Researcher: The target is a putative T6SS immunity periplasmic lipoprotein from Serratia.

Target sequence: MMKKKLILGTVFLLSGCPGHQDPIVIEHPAQVTMKDNNVCISISEKDWEYITSVQLYSESGQRFFKTFSDPVTRPHVATGACLPIFGFNFMPQNTYSTYYSLGKKDAGKERTFAISFTILRTSTGGLEITPK

Starting binder: DEDEFDELVYQFQQNGNLDDDEEFERFIRKLKKLLKKMGGKKYKRKKREMKRLKRNYRNYRRFIKKAKQ

Co-folded model of the target and the binder:
Amino acid sequence: MMKKKLILGTVFLLSGCPGHQDPIVIEHPAQVTMKDNNVCISISEKDWEYITSVQLYSESGQRFFKTFSDPVTRPHVATGACLPIFGFNFMPQNTYSTYYSLGKKDAGKERTFAISFTILRTSTGGLEITPK
Amino acid sequence: DEDEFDELVYQFQQNGNLDDDEEFERFIRKLKKLLKKMGGKKYKRKKREMKRLKRNYRNYRRFIKKAKQ
Repeated sequence: MMKKKLILGTVFLLSGCPGHQDPIVIEHPAQVTMKDNNVCISISEKDWEYITSVQLYSESGQRFFKTFSDPVTRPHVATGACLPIFGFNFMPQNTYSTYYSLGKKDAGKERTFAISFTILRTSTGGLEITPK
Repeated sequence: DEDEFDELVYQFQQNGNLDDDEEFERFIRKLKKLLKKMGGKKYKRKKREMKRLKRNYRNYRRFIKKAKQ
């Protein structure tokens, strides 16, 4: 059987691993704080104020995801404001991953903002967030 | 066809098994079929939504893999 020897070339390896790398999706940092015992996830970058999708996951198995394809009905969140969580329950002693994709008002461009964190109960009974 | 697209997305968000790659692949194939019937701004909007659904699925699968470590 005739072999296609050129496939073994080192150049092929230097151009990356085909099929093993999806296109890189750049995840931009979100911030998370506790405000009045509520989780507040926010974005500090300006001009990304229209939510195009939300994903909220816990290691305990709670999950939420939703897309917002209609520009008229997309939730709007001012820069620095707490992003909506759609009734998702953040509880102590649990680890979460959150992904928000946000766009500009009329542009088709969007960015994914992400943060993972653990919520712990402190010795005084309060709640503390530890970024992951 | 746009209504069918939206109904499929709604049903998958409510009842879909995110742990079943074959179900997700079938879901995406159904959406692609409906996209072929669309044009103009509706096509662009729904194609972007489908791309978000695919990205969101990949994010979920990565999260689950990390949670098992």

Modeller: Every structure here, and every gain, loss or lack of effect, is computed rather than measured.

Researcher: What does Tyr60→Trp do in the binder's third helix?

Modeller: Tyr60 rests against target Tyr57 and Arg63. The mutant ranks far lower, so the starting design remains our reference, the best so far. No reliable binding pose emerges, perhaps because the larger indole does not fit where the phenol ring sits.

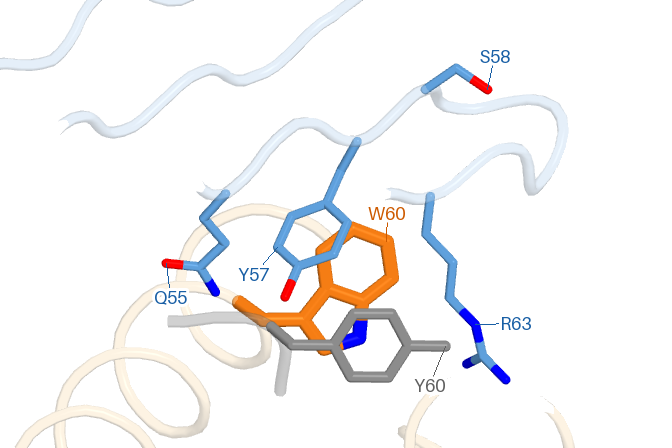
Tyr60→Trp near target Tyr57 and Arg63, with the old side chain gray, the new one orange and target residues blue. Throughout, dashed lines are the polar contacts of just the one model drawn; the text counts only contacts that most of the models share.

Researcher: What about Arg45→Lys, Arg52→Pro and Tyr57→Ala together, all in helix 3?

Modeller: Arg45 contacts target Ser69 and Pro71. Arg52 touches target Thr52 and forms a salt bridge with target Glu110, while the binder's own Tyr57 has no lasting target contact. The combination is predicted to destabilize the complex greatly and is dropped. Its pose is uncertain. Proline could both disrupt the helix and cost the salt bridge, but its effect is not isolated.

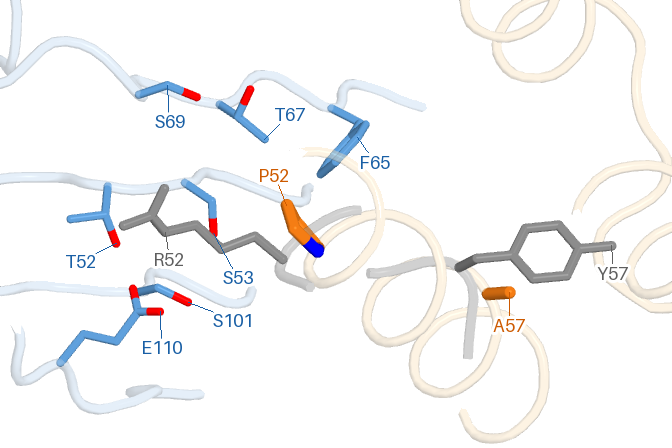
Binder Arg52→Pro and Tyr57→Ala, with target Thr52, Phe65 and Glu110.

Researcher: And Gln13→Lys with Arg58→Tyr and Asn59→Asp?

Modeller: Gln13, in helix 1, lies against target Phe65. In helix 3, Arg58 grazes target Asp22 and Val25, and Asn59 hydrogen-bonds to target Gln55 and contacts target Tyr99. This mutant falls far below the reference and cannot be placed confidently. Trading positive for negative charge near the target's acidic residues may hurt, though any of the mutations could be responsible.

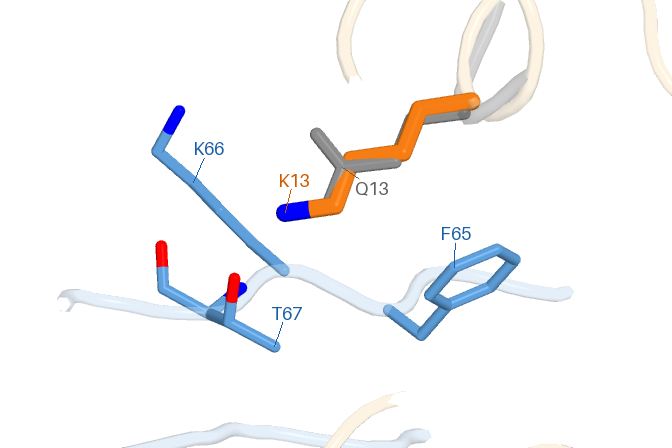
Gln13→Lys laid onto the earlier design's pose, beside target Phe65, Lys66 and Thr67.

Researcher: How does Arg52→Tyr fare alone?

Modeller: Arg52 pairs with target Glu110 but also sits near the like charge of target Arg74. Tyrosine ranks lower, so arginine stays. In a shifted pose, Tyr52 touches and hydrogen-bonds to Glu110, while binder Lys46 and Glu49 lose their hydrogen bonds to target Ser69. The salt bridge seems worth more than relief from the nearby repulsion.

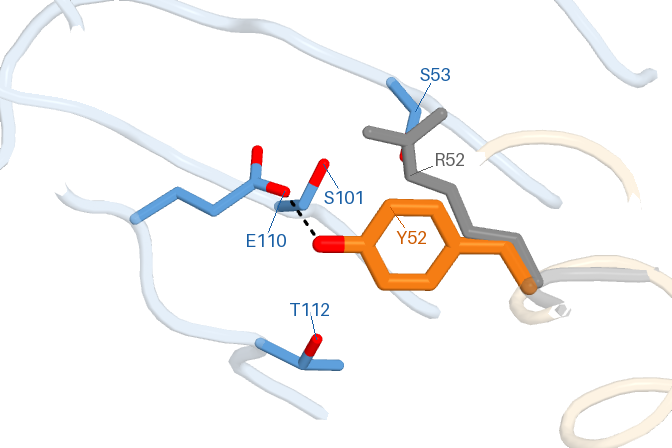
Arg52→Tyr near target Ser53, Ser101 and Glu110, with the old binder laid onto the new pose.

Researcher: What happens one position along, with Leu53→Phe?

Modeller: Leu53 leans on target Thr67. Phenylalanine is predicted to destabilize the complex and is not kept. There is no dependable pose to inspect, but a rigid ring may be awkward against this target strand.

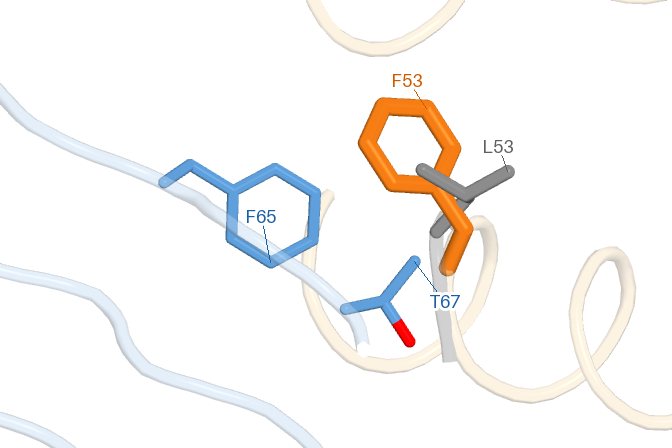
Leu53→Phe beside target Phe65 and Thr67.

Researcher: And Glu49→Phe?

Modeller: Glu49, in helix 3, hydrogen-bonds to target Thr67 and Ser69. The mutant ranks about level, leaving the reference unchanged. The ring lies across target Thr67, Phe68 and Ser69, so added packing may roughly repay the lost hydrogen bonds.

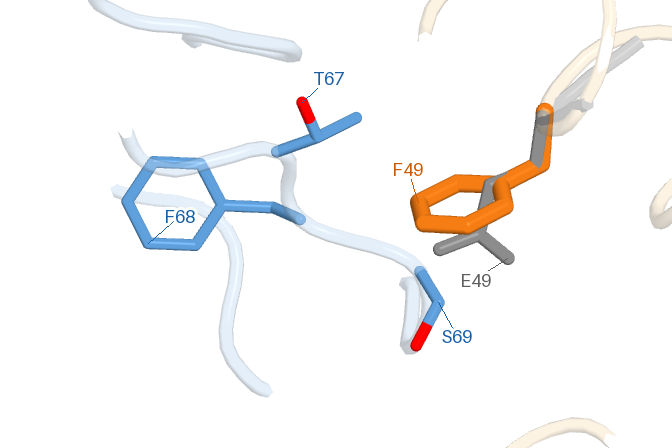
Glu49→Phe with target Thr67, Phe68 and Ser69, the old binder overlaid on the new pose.

Researcher: Back in helix 1, what does Gln13→Ser do?

Modeller: Gln13 touches target Phe65. Serine ranks higher, and this mutant becomes the reference. Ser13 keeps that contact, while binder Asn56 gains a hydrogen bond to target Ser53, and binder Arg62 and Ala67 reach target Val25 and Glu59, respectively. The shorter side chain may let helix 3 settle more closely.

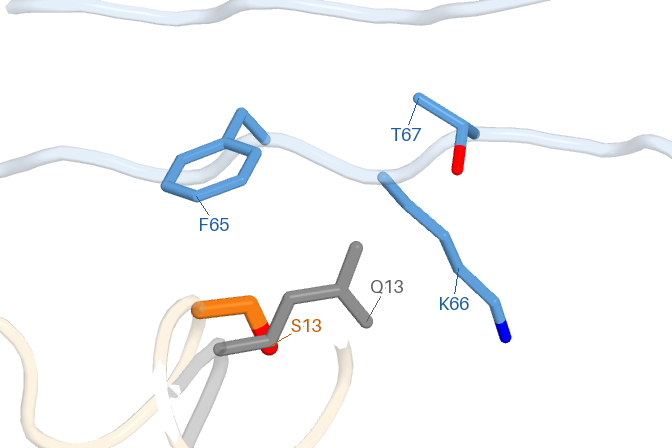
Gln13→Ser beside target Phe65, Lys66 and Thr67.

Researcher: With Ser13 in place, what about Leu53→Asn?

Modeller: Leu53 still contacts target Thr67. A large destabilization is predicted, so leucine is retained. The pose shifts, Asn53 meets target Phe65 instead, and binder Arg52 loses its packing against target Thr52 and Glu110. In this sequence, leucine appears to help position the helix.

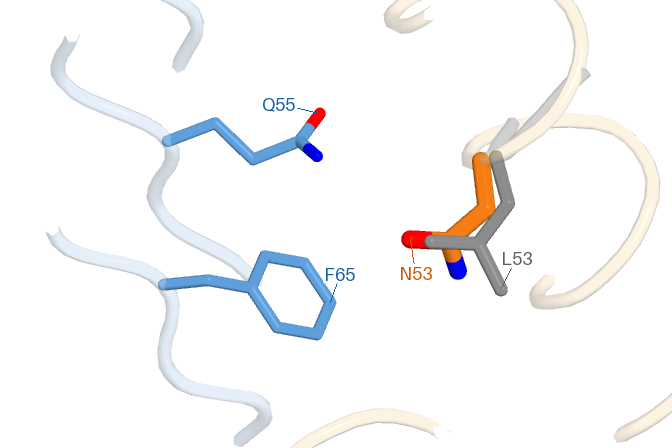
Leu53→Asn near target Gln55 and Phe65, with the old binder laid onto the new pose.

Researcher: How does Asn56→Tyr compare?

Modeller: Asn56, midway along helix 3, hydrogen-bonds to target Ser53 and meets target Gln55 through packing and a backbone hydrogen bond. The mutant ranks much lower and is set aside. Tyr56 lies against target Gln55 and Tyr99 in a shifted pose, and binder Arg55 loses its hydrogen bond to target Ser53. The bulky ring probably displaces the helix.

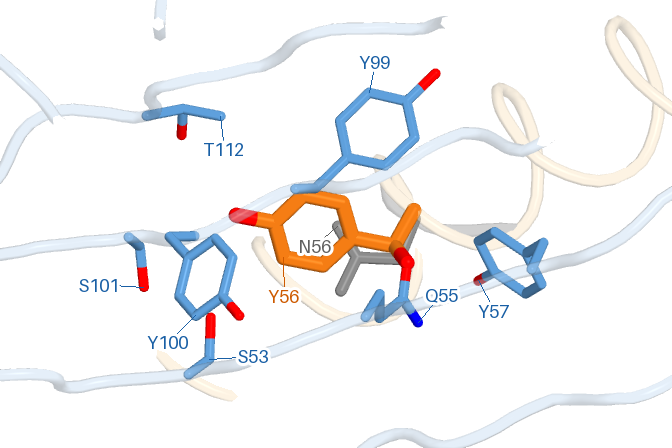
Asn56→Tyr with target Ser53, Gln55 and Tyr99, the old binder overlaid on the new pose.

Researcher: What about Asn59→Arg?

Modeller: Asn59 hydrogen-bonds to target Gln55 and sits against target Tyr99. Arginine is predicted to destabilize the complex severely, so the reference stands. No trustworthy pose results. A long, charged side chain may be unable to reproduce the compact amide's fit.

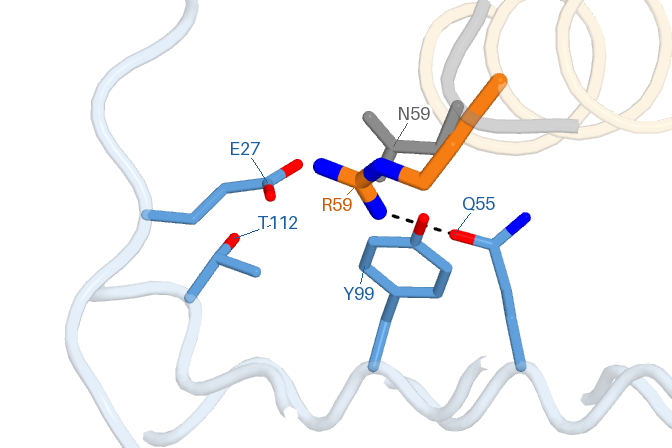
Asn59→Arg among target Glu27, Gln55, Tyr99 and Thr112.

Researcher: And Leu53→Ile?

Modeller: Leucine's partner is target Thr67. Its isomer ranks far lower and is discarded. Ile53 only brushes Thr67, and binder Arg62 loses contact with target Val25. Branching nearer the backbone may alter the fit, but these small changes hardly explain so large a drop.

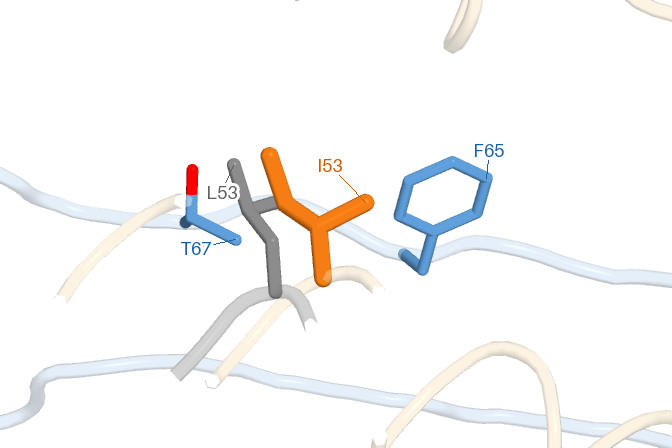
Leu53→Ile beside target Phe65 and Thr67.

Researcher: What does Asn56→Thr do?

Modeller: Asn56 engages target Ser53 and Gln55. Threonine ranks far below it and is not adopted. The binder has no well-defined placement. Threonine may be too short to make the amide's hydrogen bond, with too little nonpolar surface to compensate.

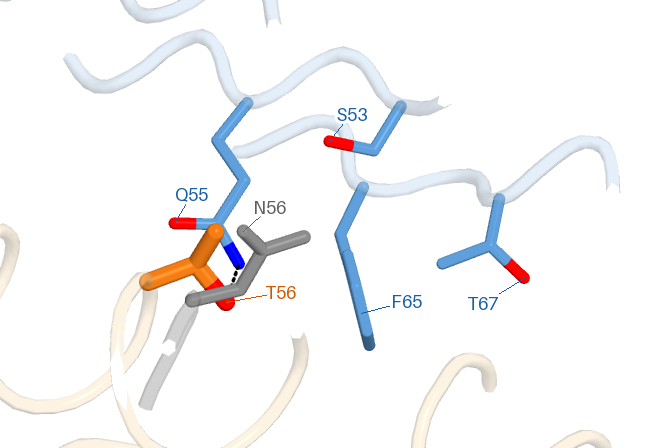
Asn56→Thr with target Ser53, Gln55, Phe65 and Thr67.

Researcher: How about Asp21→Ser, Arg52→Tyr and Phe63→Asp together?

Modeller: Asp21, in helix 2, makes no steady contact with the target. Arg52 pairs with target Glu110, and Phe63, late in helix 3, nestles among target Tyr57, Ser58, Glu59 and Ser97. The prediction is a much less stable complex, so the reference holds. The binder docks differently: Ser21 remains unengaged, Tyr52 skims target Gln55, Ser101 and Glu110, and Asp63 grazes target Lys132. Losing both a salt bridge and an aromatic anchor is a plausible cause, though their shares are unknown.

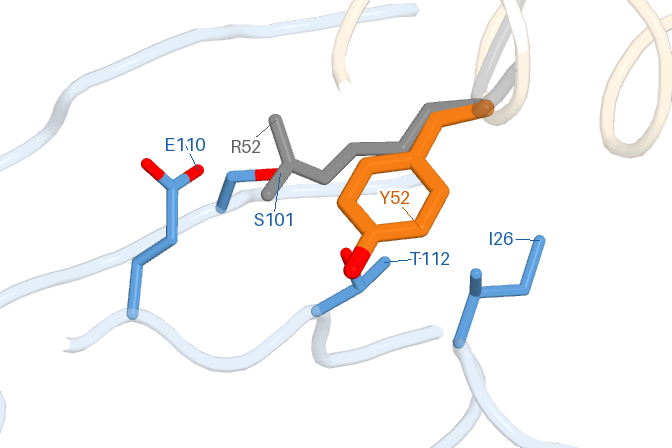
Arg52→Tyr near target Ile26, Ser101 and Glu110, with the old binder laid onto the new pose.

Researcher: And Ser13→His, Asn56→Ile and Ala67→Met together?

Modeller: Ser13 touches target Phe65, Asn56 engages target Ser53 and Gln55, and Ala67, near the end of helix 3, contacts target Glu59. This set is predicted to stabilize the complex and becomes the reference. His13 spans target Phe65, Lys66 and Thr67, hydrogen-bonding to the Thr67 backbone. Ile56 gives up the Ser53 bond but packs against both Gln55 and Phe65. Met67 stays on Glu59, and binder Asp19 gains a salt bridge to target Arg63. Fuller coverage of the Phe65 strand may explain the gain, but no single mutation can be credited.

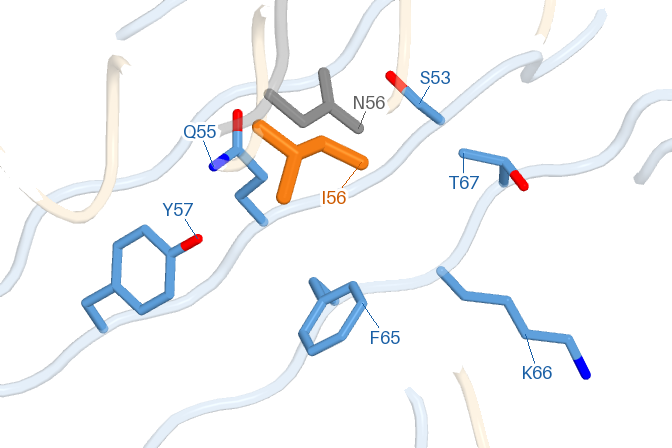
Asn56→Ile among target Ser53, Gln55, Tyr57 and Phe65.

Researcher: What does Leu53→Asn do in this reference?

Modeller: Leu53 again rests on target Thr67. This time the mutant ranks far higher and takes over as the reference. Asn53 scarcely reaches Thr67. Binder Arg62 regains target Val25, while binder Glu49 loses its hydrogen bond to target Ser69 and binder Phe63 leaves target Ser58. These contacts do not explain the gain. Perhaps His13 and Ile56 now hold the pose, freeing position 53 to be polar. The same mutation thus has opposite predicted effects in two backgrounds.

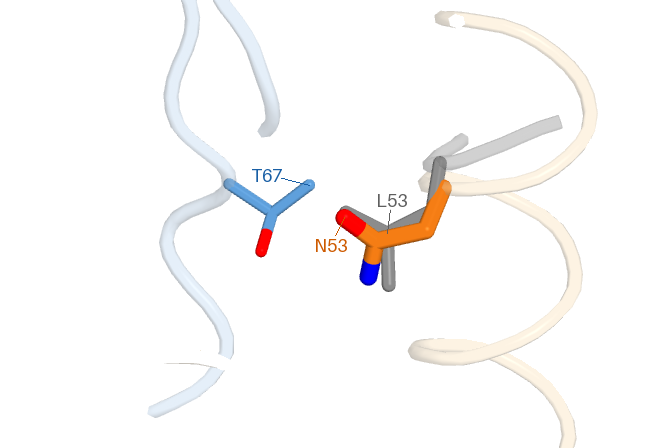
Leu53→Asn beside target Thr67.

Researcher: What about Ile56→Ser?

Modeller: Ile56 packs against target Gln55 and Phe65, with a backbone hydrogen bond to Gln55. Serine is predicted to destabilize the complex sharply, so isoleucine stays. Ser56 hydrogen-bonds to target Gln55 and Tyr57 and still touches Phe65, but the pose shifts. Binder Phe12 leaves Phe65, and His13 loses its packing against target Lys66 and Thr67. The added hydrogen bonds apparently cannot replace isoleucine's nonpolar bulk.

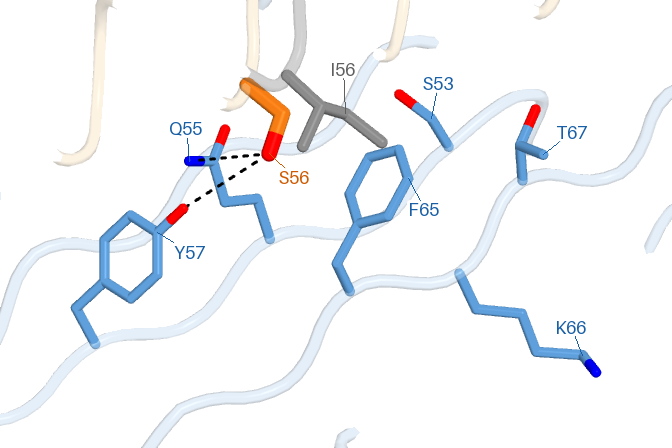
Ile56→Ser among target Gln55, Tyr57, Phe65 and Thr67.

Researcher: Which design ranks highest overall?

Modeller: The one carrying Gln13→His, Leu53→Asn, Asn56→Ile and Ala67→Met. It ranks far above the start, and its interface is predicted with confidence.

Final binder: DEDEFDELVYQFHQNGNLDDDEEFERFIRKLKKLLKKMGGKKYKRKKREMKRNKRIYRNYRRFIKKMKQ

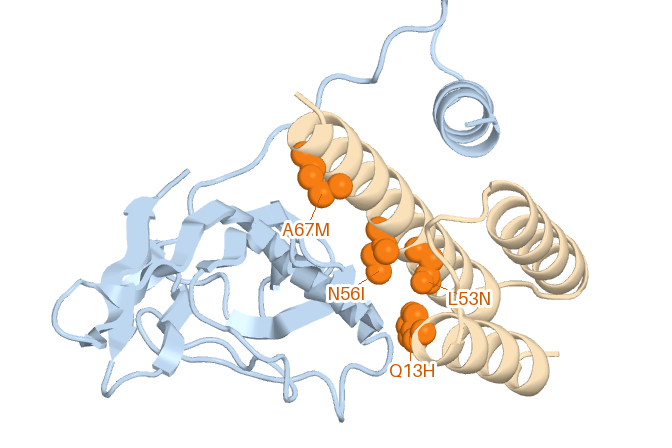
The whole final complex, with the target pale blue, the binder pale orange and side chains that differ from the start as orange spheres.

Researcher: What does this target want from a binder?

Modeller: The predictions favor a helix lying across the target's strands. Binder Arg52 and Arg55 pair with target Glu110, and binder Arg62 with target Glu27. A compact amide at binder position 59 meets target Gln55. The binder's aromatic Tyr60 and Phe63 gather around target Tyr57, with Met67 reaching target Glu59.

They also favor covering target Phe65, here with binder Phe12, His13, Leu18 and a medium-sized nonpolar residue at 56, while binder Asp19 pairs with target Arg63. Several of these roles rest on modelled contacts alone, and His13, Ile56 and Met67 enter as a set. Binder position 49 accepts either glutamate or phenylalanine in the starting background.

In the binder, the predictions argue against tryptophan at 60, arginine at 59, tyrosine at 52, and tyrosine, threonine or serine at 56. Position 53 depends on context: leucine outranks phenylalanine, isoleucine and asparagine in the earlier designs, but asparagine is strongly favored once His13, Ile56 and Met67 are present.